# Recognition of a bacterial polyketide cyclase by a helical minibinder

The target is a bacterial polyketide cyclase: MLVNVTTSSVINASVEQVWAKIRDFNGLPNWYPSVIDSHIENGEPSDKIGCIRSFNREDGLSLREQLLGLDDQKYVCTYFLLEPNKPMEDYICTIRLLPITDGDRTYIEWLANFKCLPEEETELRQNLEQVFQVGFDALSKIFSR

The starting binder has 63 residues: MSDDDEDERRLRVLFGFFMFFSGGRASPEEVRKFARYARRFLREHPGSRLARRILRRVERMLR

In silico complex, binder last:
Amino acid sequence: MLVNVTTSSVINASVEQVWAKIRDFNGLPNWYPSVIDSHIENGEPSDKIGCIRSFNREDGLSLREQLLGLDDQKYVCTYFLLEPNKPMEDYICTIRLLPITDGDRTYIEWLANFKCLPEEETELRQNLEQVFQVGFDALSKIFSR
Amino acid sequence: MSDDDEDERRLRVLFGFFMFFSGGRASPEEVRKFARYARRFLREHPGSRLARRILRRVERMLR
Repeated sequence: MLVNVTTSSVINASVEQVWAKIRDFNGLPNWYPSVIDSHIENGEPSDKIGCIRSFNREDGLSLREQLLGLDDQKYVCTYFLLEPNKPMEDYICTIRLLPITDGDRTYIEWLANFKCLPEEETELRQNLEQVFQVGFDALSKIFSR
Repeated sequence: MSDDDEDERRLRVLFGFFMFFSGGRASPEEVRKFARYARRFLREHPGSRLARRILRRVERMLR
């Protein structure tokens, strides 16, 4: 079954500040909690379309994700999960920012599209919504004034 | 929030991450790695009901 999960938040910082924090594909450990390190495979630049980040989690597990798009004009980053044998298939994730002029704030949207077994959808949706919300909360803490 | 509350929140996040990306299709190696993390957490927080519940679920994946 095809699933779309969309979450959003407002970060109390300018779109340029938020984008500068998150645009570095290899920079995930700098803002997302529980990710301890990351490297781009084959020494590729972290803004090269098609580059692969391999990152390690605090629990000793790792993931590989491939950069599909990076648009510094529209503040959009799209990437793909490379791992086989996961509960979801064809997992594509997008982060998008929009400026909010009232207070010079940022609308952030984090969404994913994937396929899963119908009986797994509810738990997968709930788990992913929590994963994304953790990222929003971490950014809000970084930019708290 | 106390350090213990923050540590339990982090465990919940990591477990959610594990269940989303691996779930019941985790390799035995992946399950063993998460189980080791959860056991270490429980040693450091022996009263944590969350850690005990998570560890029981993860150990069942190993049989």

The site on the target combines hydrophobic strand residues (Leu61, Leu63, Leu81) with a helical face running from Leu124 to Lys141. Ser34, Arg57, Glu58 and Asp59 form a polar patch, and a loop contributes Pro84 to Met88. The binder's first helix makes most of the starting contacts.

All structures and binding outcomes here are computed, not measured. Each round mutates the template, the best design so far.

## The polar patch and the edge at Lys141

Round 1 makes L14D in the first helix, where binder Leu14 rests against target Ser34, Glu58 and Asp59. Computed binding goes up sharply, and the variant becomes the template. Asp14 forms a hydrogen bond with target Ser34 and a salt bridge with Arg57. A carboxylate probably satisfies polar groups that leucine could only cover.

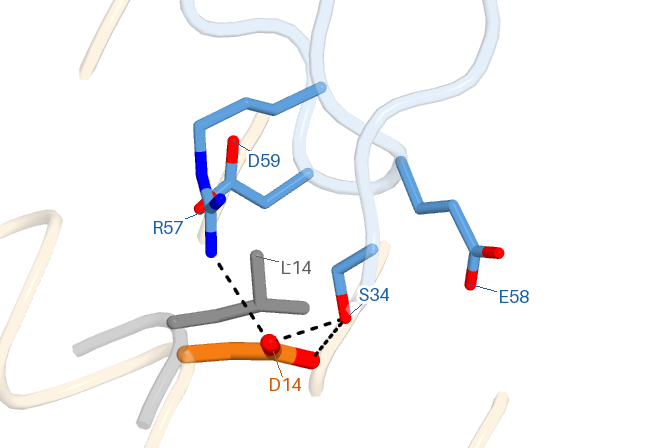
L14D, with the old side chain in gray, the new one in orange, and target Ser34, Arg57, Glu58 and Asp59 in blue. The close-ups each come from a single predicted structure, whose polar contacts are dashed; only those that persist from model to model count as bonds in the text.

Round 2 tests E6F, near the start of the same helix, replacing a glutamate paired with target Lys141. Predicted affinity falls steeply. Phe6 finds no stable partner, so in this setting the mutation seems to surrender a contact for nothing.

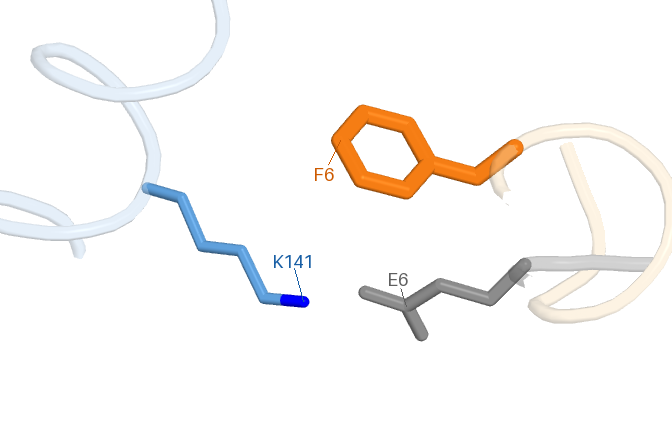
E6F beside target Lys141.

Round 3 combines E6Q/D14Y/G16N. Binder Glu6 pairs with target Lys141, Asp14 engages Ser34 and Arg57, and Gly16 grazes Asn127 and Val131. The variant is a much poorer predicted binder and cannot be placed reliably on the target. Losing the Asp14 interactions may contribute, but the mutations cannot be judged separately.

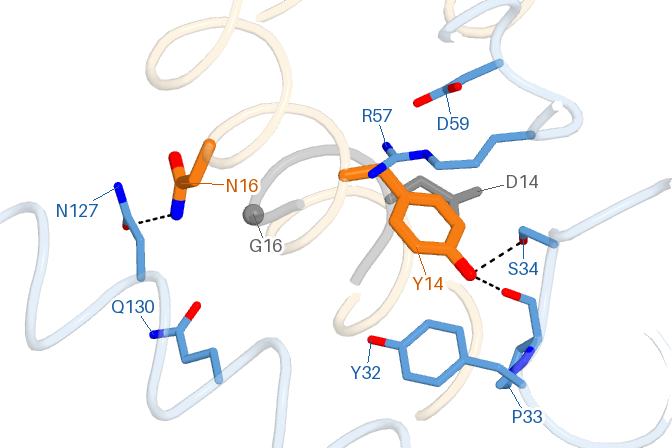
D14Y and G16N, with target residues including Ser34, Arg57 and Asn127.

## The target helix around Asn127

Round 4 introduces G16L/F20M/A35R. Binder Gly16 hardly reaches the target helix, whereas Phe20 lies among target Met88, Tyr91, Phe114, Leu124, Asn127 and Leu128. Ala35, in the binder's second helix, has no lasting contact. The variant scores above the template and replaces it.

Leu16 now lies against target Asn127 and Gln130. Met20 keeps the contacts of Phe20 except Tyr91 and Phe114, and Arg35 remains unengaged. Binder Val13 also gains target Gln130 and Val131. Broader coverage of the target helix may explain the gain, although no single mutation can be credited.

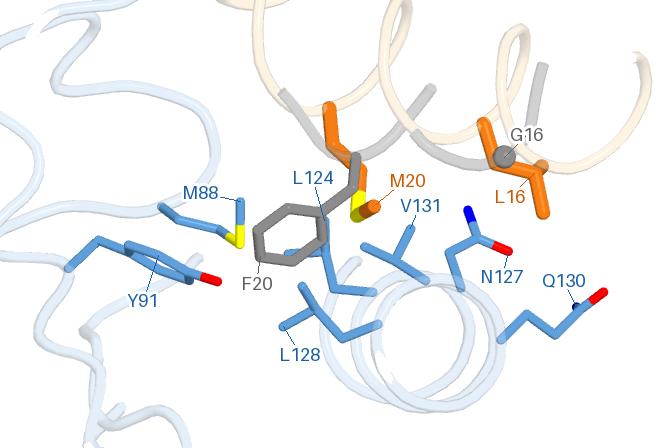
F20M and G16L, with target residues including Met88, Leu124, Asn127 and Gln130.

Round 5 makes L16Y/G23D/E30W. Binder Leu16 meets target Asn127 and Gln130, loop residue Gly23 skims Pro84, Lys86 and Pro87, and second-helix Glu30 brushes Leu61. Computed binding goes far down, with no dependable bound arrangement. Each replacement is larger, so crowding is one possible cause.

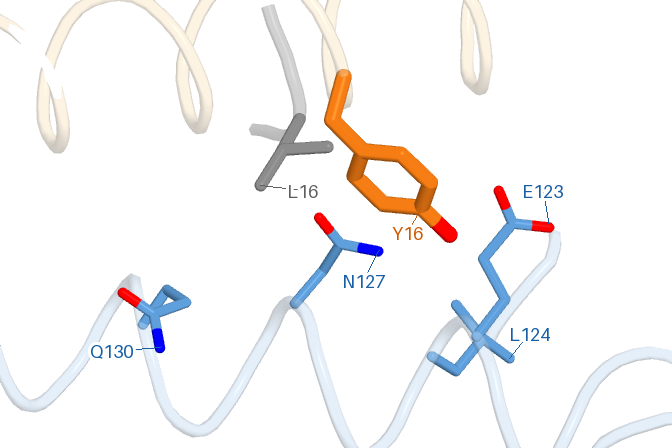
L16Y beside target Glu123, Leu124, Asn127 and Gln130.

## The hydrophobic center

Round 6 tests R9G/L16F/F21L. Binder Arg9 forms a salt bridge with target Asp137, Leu16 covers Asn127 and Gln130, and Phe21 nestles among Leu63, Leu81, Met88, Tyr91 and Leu128. The set is predicted to impair binding severely, and its placement is uncertain. Glycine removes a charge and may loosen the helix, while Leu21 offers less hydrophobic surface.

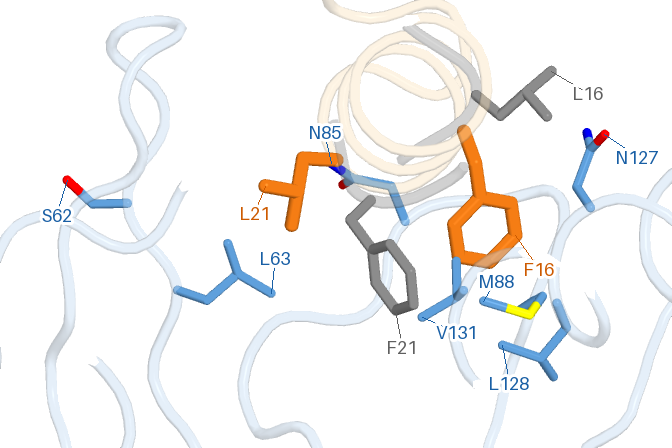
F21L and L16F, with target residues including Leu63, Met88 and Asn127.

Round 7 makes L16G/F17L/F21L. Alongside binder Leu16 and Phe21, this alters Phe17, which touches target Arg57, Leu61, Leu63 and Val131. The variant scores far below the template. Gly16 only grazes target Asn127, Leu17 loses Leu63, and Leu21 reaches just Leu61 and Leu63. Shrinking these neighbors together probably leaves the center underfilled.

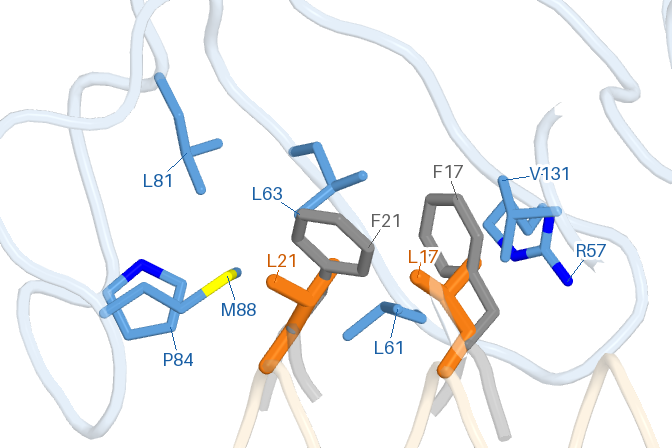
F21L and F17L, with target residues including Leu61, Leu63, Leu81 and Met88.

Round 8, V13A/F17L/F21L, replaces the same phenylalanines along with binder Val13, which sits against target Gln130, Val131 and Val134. Predicted affinity falls. Ala13 loses target Gln130, and Leu17 retains only Arg57 and Leu61. Leu21 touches target Leu63 and makes a backbone hydrogen bond with Asn85, apparently too little to offset the thinner packing.

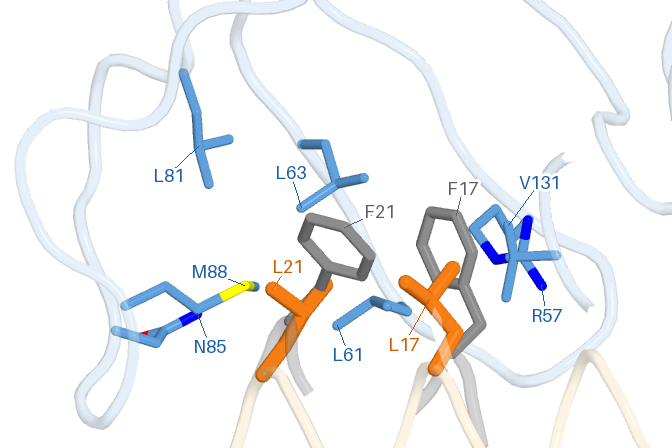
F21L and F17L, with target residues including Arg57, Leu63 and Asn85.

Round 9 introduces F17L/M20H/F34Y. Binder Phe17 spans the target's strands and Val131, Met20 meets Met88, Leu124, Asn127 and Leu128, and second-helix Phe34 leans on Asp59. This is a far poorer predicted binder, without a trustworthy pose. Polar histidine may be ill suited to the largely hydrophobic surroundings of position 20.

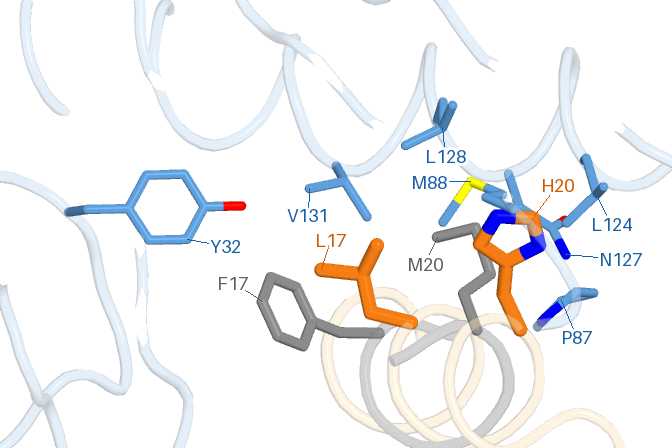
M20H and F17L overlaid on the template's pose, near target Met88, Leu124, Leu128 and Val131.

Round 10, F17S/F21K/S22W, changes both central phenylalanines and binder Ser22, which lightly touches target Leu61 and Pro84. Computed binding goes down heavily, and no clear binding mode emerges. Serine and lysine are probably poor partners for the target's leucines.

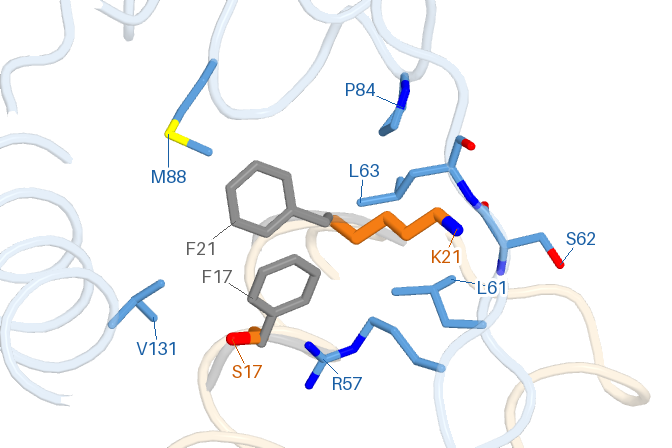
F21K and F17S overlaid on the template's pose, near target Leu61, Leu63, Met88 and Val131.

## The binder's connecting loop

Round 11 makes G23E, where the binder's glycine skirts target Pro84, Lys86 and Pro87. The mutation is predicted to impair binding greatly. Glu23 has no persistent partner, and binder Phe21 loses target Leu128, although binder Arg40 gains a salt bridge with target Glu58. The contacts do not readily explain so large a loss; the loop may need glycine's backbone freedom.

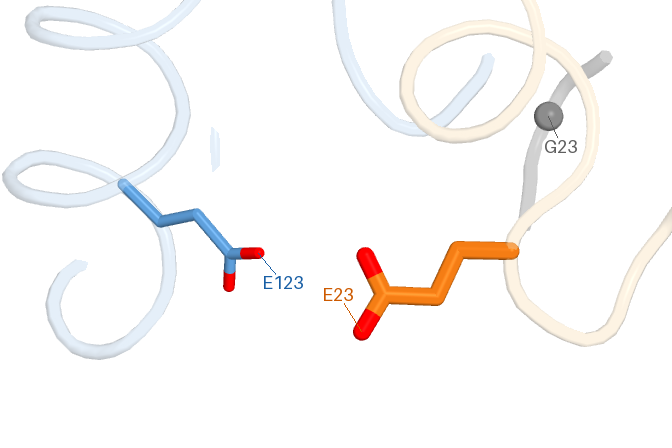
G23E and target Glu123, with the template laid onto the variant's pose.

## Along the binder's first helix

Round 12 tests R9Y/R10H/F17E. Binder Arg9 pairs with target Asp137, Arg10 brushes Pro33, Ser34 and Glu58, and Phe17 contacts Arg57, Leu61, Leu63 and Val131. The variant scores far below the template, and its position is unresolved. A lost salt bridge and a charge placed among hydrophobic residues are both plausible costs.

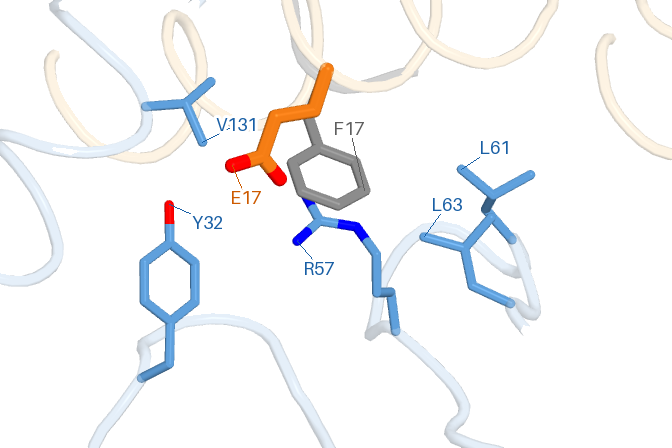
F17E overlaid on the template's pose, near target Tyr32, Arg57, Leu61, Leu63 and Val131.

Round 13 tests E6F/R10V/F17L. Binder Glu6 pairs with target Lys141, while Arg10 and Phe17 have the contacts just described. Predicted affinity rises, and all three mutations enter the template.

Phe6 now lies across target Asp137, Ala138 and Lys141, Val10 meets Pro33, and Leu17 keeps Arg57 and Val131. Binder Asp3 takes over the salt bridge to Lys141 and Met1 reaches Asp137, although Phe21 loses target Tyr91 and Leu128. Since E6F alone scores poorly in round 2, context evidently matters. The other mutations may let the helix settle where Phe6 can reach the target.

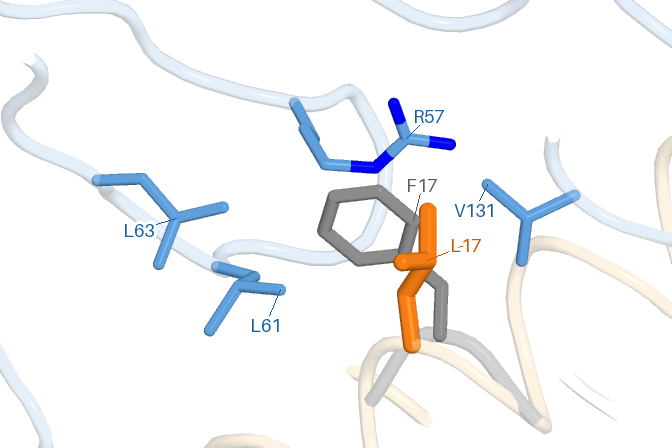
F17L among target Arg57, Leu61, Leu63 and Val131.

## The flanks at Asp59 and Lys141

Round 14 makes F34R in the second helix, where the binder's ring rests on target Asp59. Computed binding goes down sharply. Yet Arg34 forms a salt bridge with Asp59, hydrogen-bonds to its backbone, and touches target Gly60 and Leu61. These contacts do not explain the loss. Desolvating arginine may be costly, or phenylalanine may support the binder's own fold.

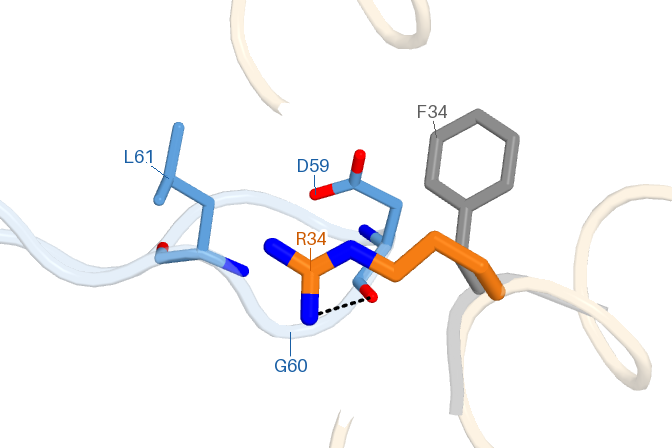
F34R beside target Asp59, Gly60 and Leu61.

Round 15 makes D3M, replacing the binder aspartate paired with target Lys141. Predicted affinity is essentially unchanged, and the template keeps Asp3. Met3 lies against the same lysine, suggesting that packing can stand in for the salt bridge.

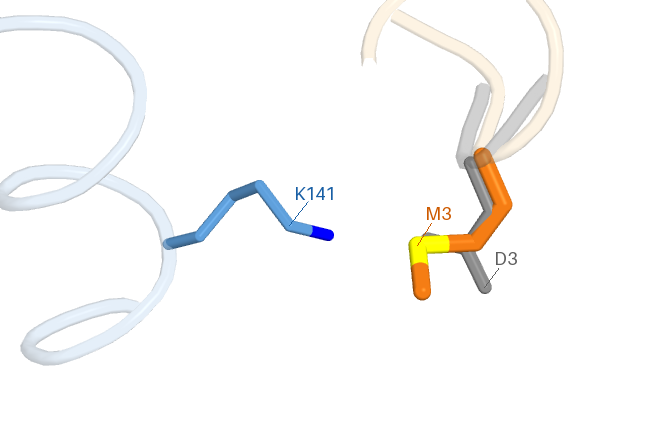
D3M beside target Lys141.

## Between the target's strands and helix

Round 16 introduces L17Y/M20Q/F21Y. Binder Leu17 touches target Arg57 and Val131, Met20 meets Leu124 and Asn127, and Phe21 sits among Leu61, Leu63, Leu81, Pro84 and Met88. The variant is a poorer predicted binder. Tyr17 and Gln20 hydrogen-bond to target Asn85 and Asn127, respectively, but Tyr17 loses Val131, and Tyr21 loses Leu81, Pro84 and Met88. The new polar bonds probably fail to repay the lost hydrophobic contact.

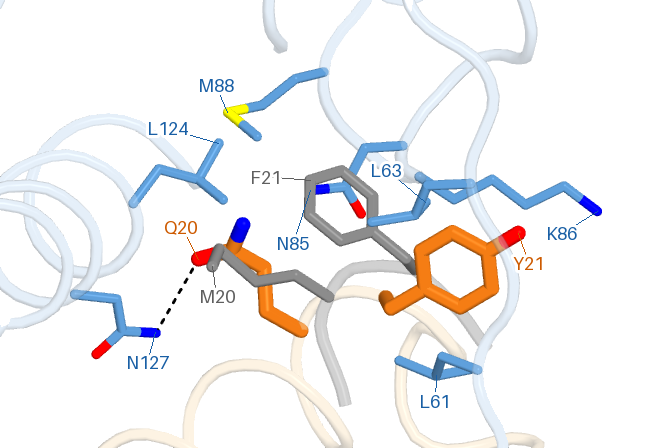
F21Y and M20Q, with target residues including Leu63, Asn85, Leu124 and Asn127.

## The interface as a whole

The best design comes from round 13. It carries E6F/R10V/L14D/G16L/F17L/F20M/A35R and is a far better predicted binder than the start, with a confidently modelled interface.

Its sequence is: MSDDDFDERVLRVDFLLFMMFSGGRASPEEVRKFRRYARRFLREHPGSRLARRILRRVERMLR

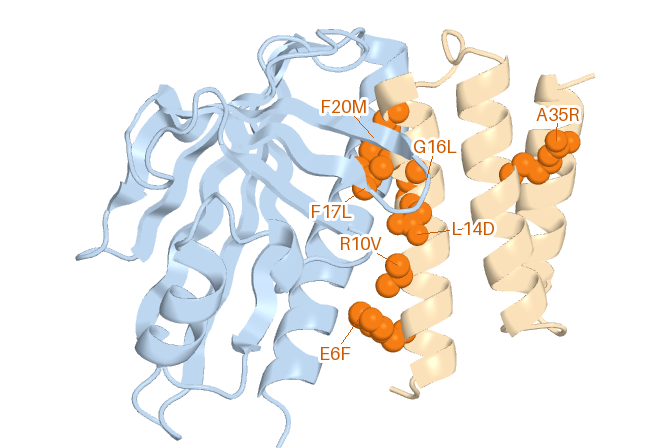
The final complex, with the target in pale blue, the binder in pale orange, and side chains that differ from the start as orange spheres.

The predictions favor a helix with a hydrophobic face and a few well-placed charges. The clearest single preference is binder Asp14, facing target Ser34 and Arg57. Among the binder's nonpolar residues, Phe21 fills the leucine-rich patch, while Val13, Leu16, Leu17 and Met20 cover the target helix. Phe6, Val10 and Leu17 are supported only as a set. At the margins, binder Arg9 and Arg40 pair with target Asp137 and Glu58, and position 3 accepts aspartate or methionine.

The predictions disfavor glutamate in place of binder Gly23 and arginine in place of Phe34. Combined mutations also argue, less directly, against shrinking Phe21 or putting polar side chains at binder positions 17, 20 and 21, even where new hydrogen bonds can form.